# Single-residue changes in a minibinder against a Kribbella recombinase family protein

The target was a recombinase family protein from Kribbella, possibly a single domain of it.

Target sequence: MTTEWTGAAVSGSSDAVRALLQAEGRPSAWTLGYVDATKMRRAELDAHLARIREYAERHQLSLIATYVDEPDGGGGGFQALRNRIETAAPSPVLVTTLAHLDPAAIDLEGRTTAETRRQYLQRQGTDVTEVFP

Starting binder sequence: QNPAPDEVLVRRRKADGTTFLVYIQANLGGNLRERLEELFGPEAAEKVLRALRRLERRYERERQ

Every structure and binding outcome described here was predicted by computation, and none was measured.

Design 1. Changing proline 5 to aspartate left the predicted grip on the target about the same as that of the baseline (the best design so far, here the starting binder). This loop position hydrogen-bonded to target Ser13 through its backbone, which aspartate did equally well. The change was not kept.

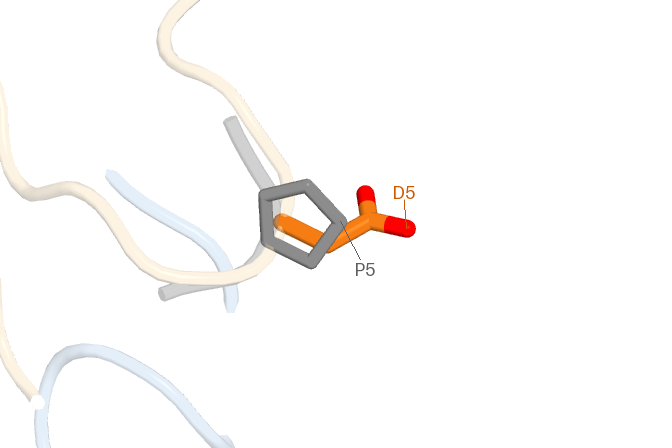
Proline 5 to aspartate, with no target residue near enough to draw; close-ups show the old side chain in gray, the new one in orange and target residues in blue. Throughout, dashed lines are the polar contacts of just the one model drawn; only those that persist from model to model count as bonds in the text.

Design 2. After threonine 19 was changed to aspartate, the modelled interface was plausibly less stable than the baseline's. Thr19, in the binder's second strand, had hydrogen-bonded to target Glu70 and made a backbone hydrogen bond with target Gly73. Aspartate lost both and placed a negative charge beside Glu70, so repulsion was a likely cause. Binder Arg11 also stopped packing against that glutamate. Threonine was retained.

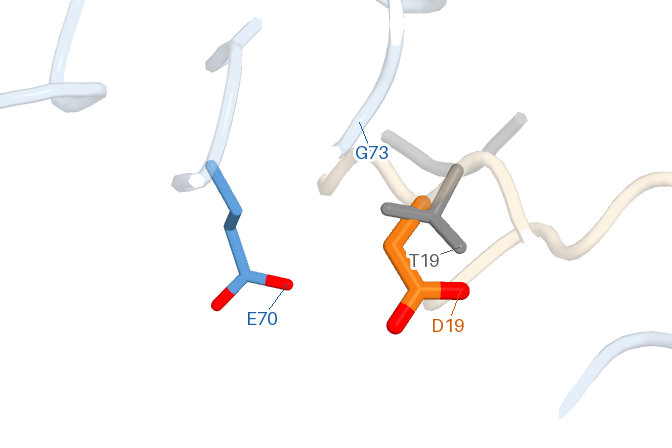
Threonine 19 to aspartate, with target Glu70 and Gly73.

Design 3. In simulations of the complex, the phenylalanine 20 to tyrosine variant was predicted to bind more favorably than the baseline. Phe20, in the second strand, had rested against target Trp5, Gly76, Gly77 and Ala80. Tyrosine kept the last three, a helical patch whose minimal side chains leave room for a flat ring, but no longer packed against Trp5. Its hydroxyl showed no new hydrogen bond, so the contacts did not explain the gain. This design became the baseline.

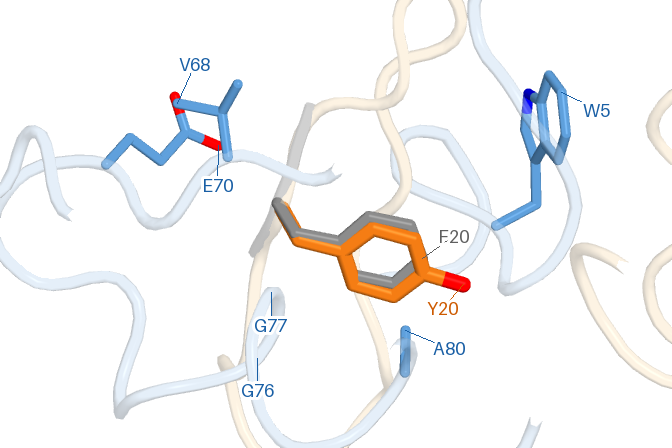
Phenylalanine 20 to tyrosine, with target Trp5, Val68, Glu70, Gly76, Gly77 and Ala80.

Design 4. Arginine 54 was changed to methionine, and predicted affinity was essentially maintained. Neither side chain at this position in the binder's second helix touched the target consistently, which probably explains why removing the charge mattered little. The baseline was unchanged.

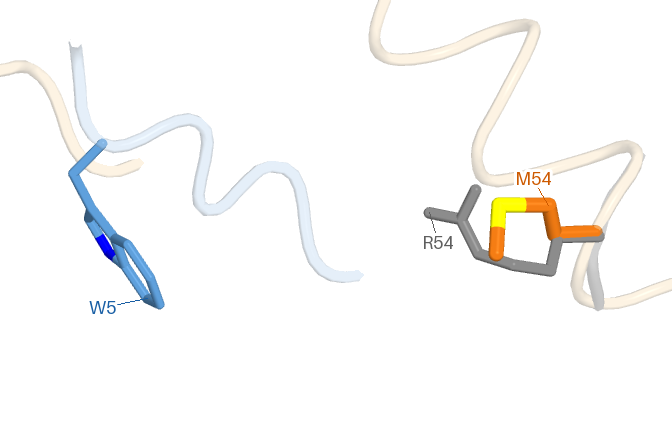
Arginine 54 to methionine, with target Trp5.

Design 5. The binder bearing arginine 35 to tyrosine underperformed the baseline in the predictions. Arg35, in the first helix, had lain against target Trp30. Tyrosine kept that contact, reached target Leu20 and Ile64, and hydrogen-bonded to the Ile64 backbone. However, nearby binder Leu39 lost its packing with target Tyr67. The ring may have disturbed the fit of the helix, although the same loss had been tolerated in design 4, so the cause remained uncertain. Arginine was retained.

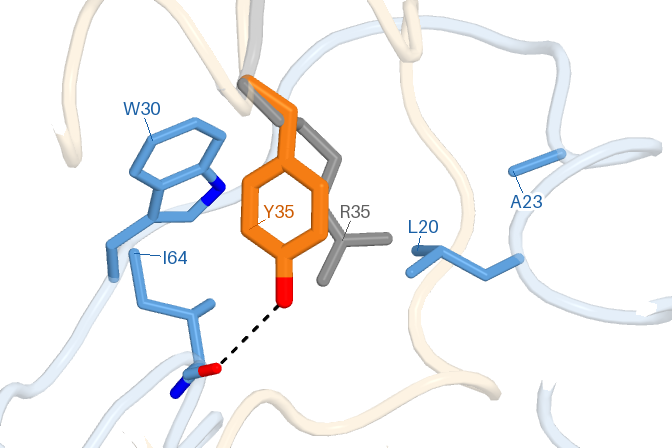
Arginine 35 to tyrosine, with target Leu20, Ala23, Trp30 and Ile64.

Design 6. Introducing alanine 4 to glutamine into the baseline made little difference to its computed hold on the target. Both residues, in the binder's N-terminal loop, packed against target Arg53, and the longer, polar glutamine found no hydrogen bond there. The change was not carried forward.

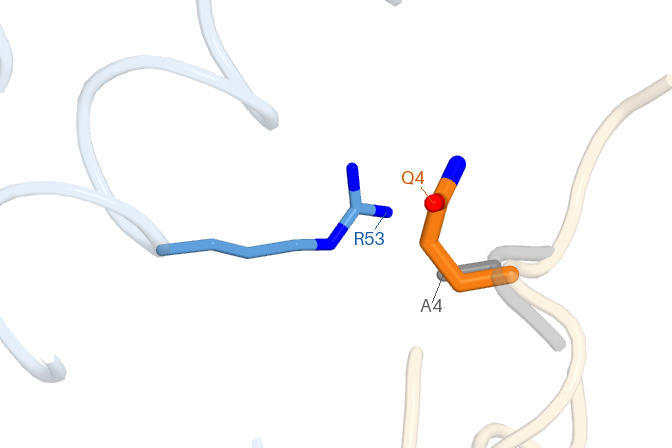
Alanine 4 to glutamine, with target Arg53.

Design 7. With glycine 30 changed to isoleucine, the predicted interface was plausibly far less stable. Gly30, in the loop before the binder's first helix, had formed a backbone hydrogen bond with target Glu24. Isoleucine lost this bond and leaned on target Trp30 instead. Glycine can adopt backbone angles that a β-branched residue cannot, and the loop probably needed that freedom to meet the target. Glycine was retained.

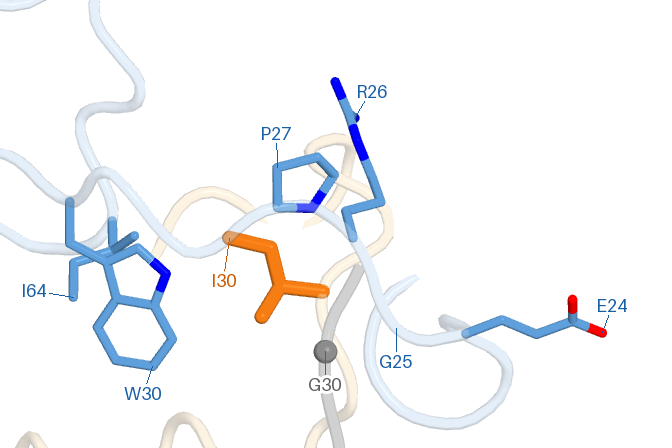
Glycine 30 to isoleucine, with target Glu24, Gly25, Arg26, Pro27, Trp30 and Ile64.

Design 8. The arginine 54 to lysine variant was computed to bind about as favorably as the baseline. Like arginine and methionine, lysine had no lasting contact with the target. The position thus appeared indifferent among these long side chains, charged or not, and the baseline stood.

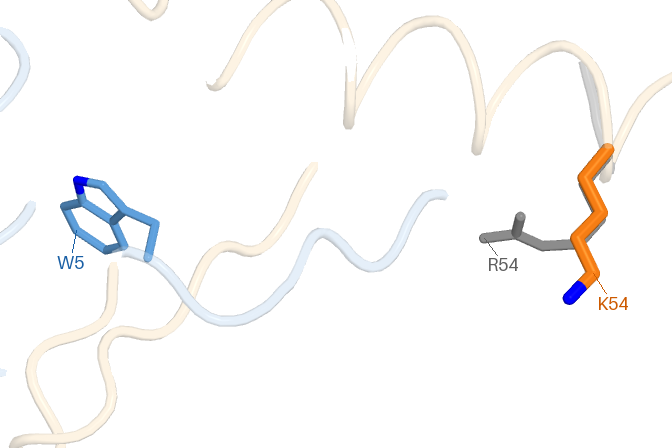
Arginine 54 to lysine, with target Trp5.

Design 9. Valine 10 was changed to threonine, and predicted affinity worsened sharply. Binder Val10, in the first strand, had only grazed target Ala8, Ala9 and Val10, yet the variant could not be placed reliably on the target. Threonine has nearly the shape of valine but replaces a methyl group with a hydroxyl. The sparse contacts did not account for so large an effect; the hydroxyl may have unsettled nonpolar packing that supports the strand. Valine was retained.

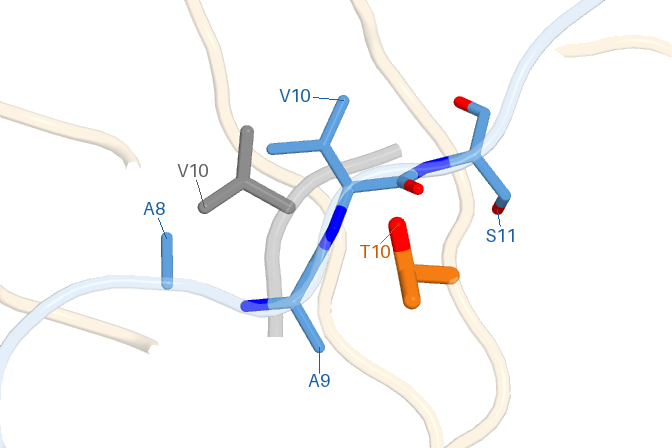
Valine 10 to threonine, overlaid on the earlier design's pose, with target Ala8, Ala9, Val10 and Ser11.

Design 10. The binder bearing valine 8 to glutamine was predicted to perform far below the baseline. Val8, also in the first strand, had sat against Ala16, Val17 and Leu20 on a target helix. With glutamine, no dependable binding arrangement emerged. Burying a longer side chain and its polar amide against this hydrophobic surface was presumably costly. The change was discarded.

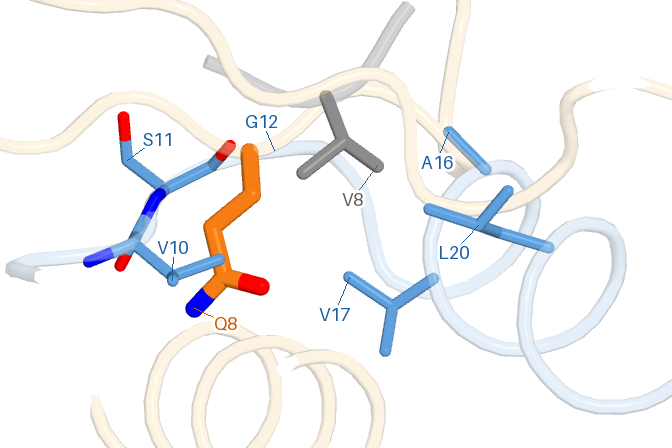
Valine 8 to glutamine, overlaid on the earlier design's pose, with target Val10, Ser11, Gly12, Ala16, Val17 and Leu20.

Design 11. Changing leucine 9 to phenylalanine loosened the predicted grip on the target. The backbone hydrogen bond from this first-strand position to target Ser11 survived, and the ring added packing against that serine. Elsewhere, binder Gln25 stopped packing against target Ile64, as did binder Leu39 against target Tyr67. The bulkier residue may have shifted the binder slightly, gaining local contact at the expense of the wider fit. Leucine was retained.

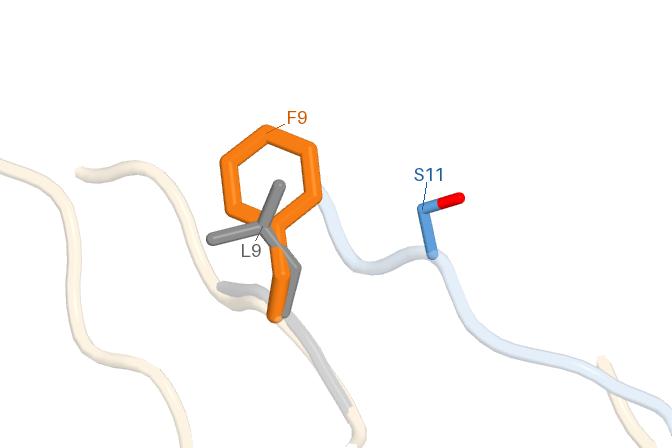
Leucine 9 to phenylalanine, with target Ser11.

Design 12. The interface modelled after changing leucine 55 to aspartate was plausibly much less stable. From the second helix, Leu55 had covered target Val10, Ser11 and Val17. The shorter aspartate scarcely reached them, and binder Tyr59 lost its packing with target Ser13. A carboxylate is poorly suited to a largely nonpolar site, where it must shed water without finding a countercharge. The change was discarded.

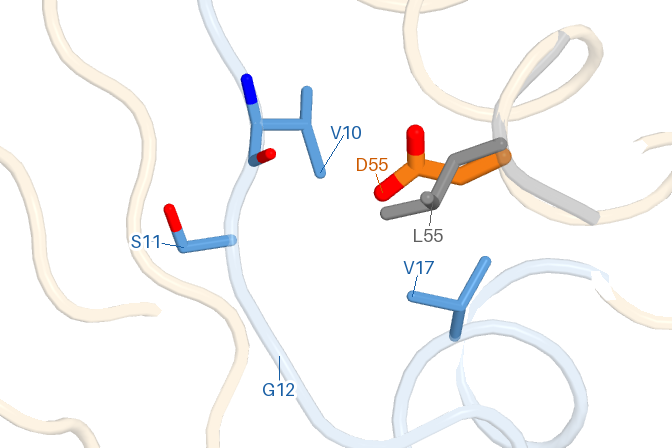
Leucine 55 to aspartate, with target Val10, Ser11, Gly12 and Val17.

Design 13. In simulations, the tyrosine 23 to threonine variant was predicted to bind less favorably than the baseline. Tyr23, in the second strand, had spanned target Leu49 and Val68. Threonine kept the Leu49 contact and the backbone hydrogen bond with target Thr66 but fell short of Val68. Among other rearrangements, binder Thr19 lost its hydrogen bond to target Glu70. The smaller side chain probably left this hydrophobic patch underfilled, and tyrosine was retained.

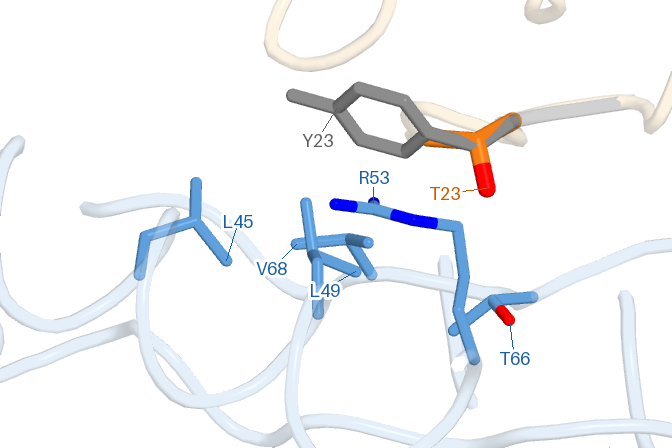
Tyrosine 23 to threonine, with target Leu45, Leu49, Arg53, Thr66 and Val68.

Design 14. Lysine 14 was changed to arginine, and predicted affinity improved. In the baseline, this first-strand lysine had only brushed target Thr6 and Gln79. Arginine packed against Gln79, while binder Thr18 gained contact with target Gly74 and binder Gly30 made a backbone hydrogen bond with target Gly25. With the charge unchanged, the greater reach and broad, flat guanidinium group of arginine were the likely advantage. This design, which also carried Tyr20, became the baseline.

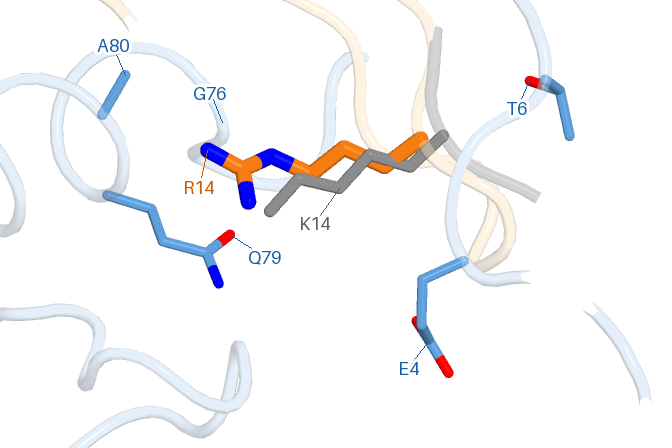
Lysine 14 to arginine, with target Glu4, Thr6, Gly76, Gln79 and Ala80.

Design 15. The binder bearing isoleucine 24 to glutamine fell far short of the new baseline in the predictions. Ile24, in the second strand, had packed against target Leu20, as had binder Val8, Leu32 and Leu52. The position of the variant on the target could not be established. An amide probably disrupted this shared hydrophobic cluster, and isoleucine was retained.

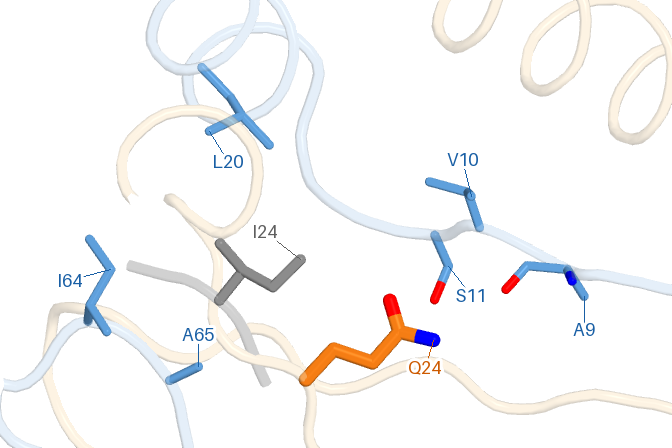
Isoleucine 24 to glutamine, overlaid on the earlier design's pose, with target Ala9, Val10, Ser11, Leu20, Ile64 and Ala65.

Design 16. Introducing valine 22 to asparagine into the baseline greatly weakened its predicted grip on the target. Val22 had packed against target Tyr67, between binder Leu21 and Tyr23, whose backbones paired with the target strand. The variant yielded no trustworthy model of the complex. Asparagine is polar and a poorer strand former than valine, so both packing and strand pairing may have suffered. The change was discarded.

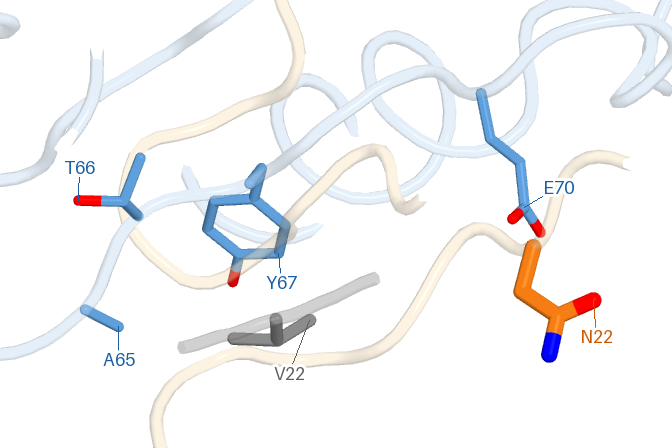
Valine 22 to asparagine, overlaid on the earlier design's pose, with target Ala65, Thr66, Tyr67 and Glu70.

The best design overall was design 14, which combined phenylalanine 20 to tyrosine with lysine 14 to arginine. It was predicted to bind far better than the starting binder, and its interface was modelled with confidence.

Final binder sequence: QNPAPDEVLVRRRRADGTTYLVYIQANLGGNLRERLEELFGPEAAEKVLRALRRLERRYERERQ

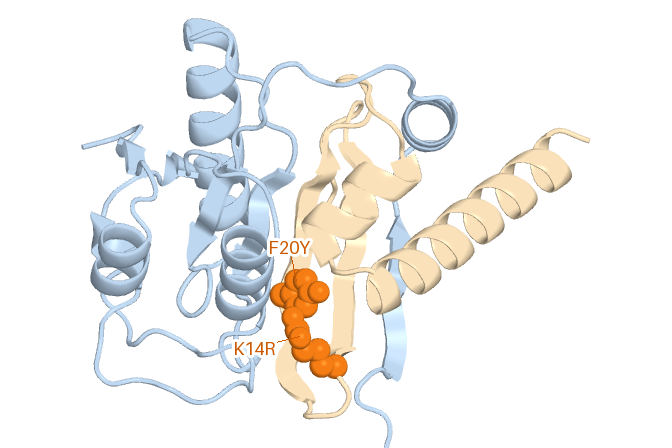
The whole final complex, with the target in pale blue, the binder in pale orange and the side chains that differ from the start as orange spheres.

Taken together, the predictions favored a binder that paired its strands with the target's backbone, through binder positions 9, 11 and 13 along target Gly7 to Ser11 and positions 21, 23 and 25 along target Ile64 to Val68. Nonpolar side chains appeared to carry this arrangement: binder Val8 and Ile24 against target Leu20, Val22 against target Tyr67, and Leu55 against target Val10 and Val17, with binder Val10 also important despite its slight contact. Each polar or charged replacement tried at these five positions was heavily disfavored.

Around that core, the predictions favored tyrosine at binder position 20 over target Gly76, Gly77 and Ala80, arginine at 14 against target Gln79, a large ring at 23 across target Leu49 and Val68, a neutral hydrogen-bond donor at 19 beside target Glu70, and glycine at 30. They argued against a negative charge next to target Glu70 and against the aromatic residues tried at binder positions 9 and 35, even though these added local contacts. Binder positions 4, 5 and 54 tolerated the changes tested but offered no predicted gain.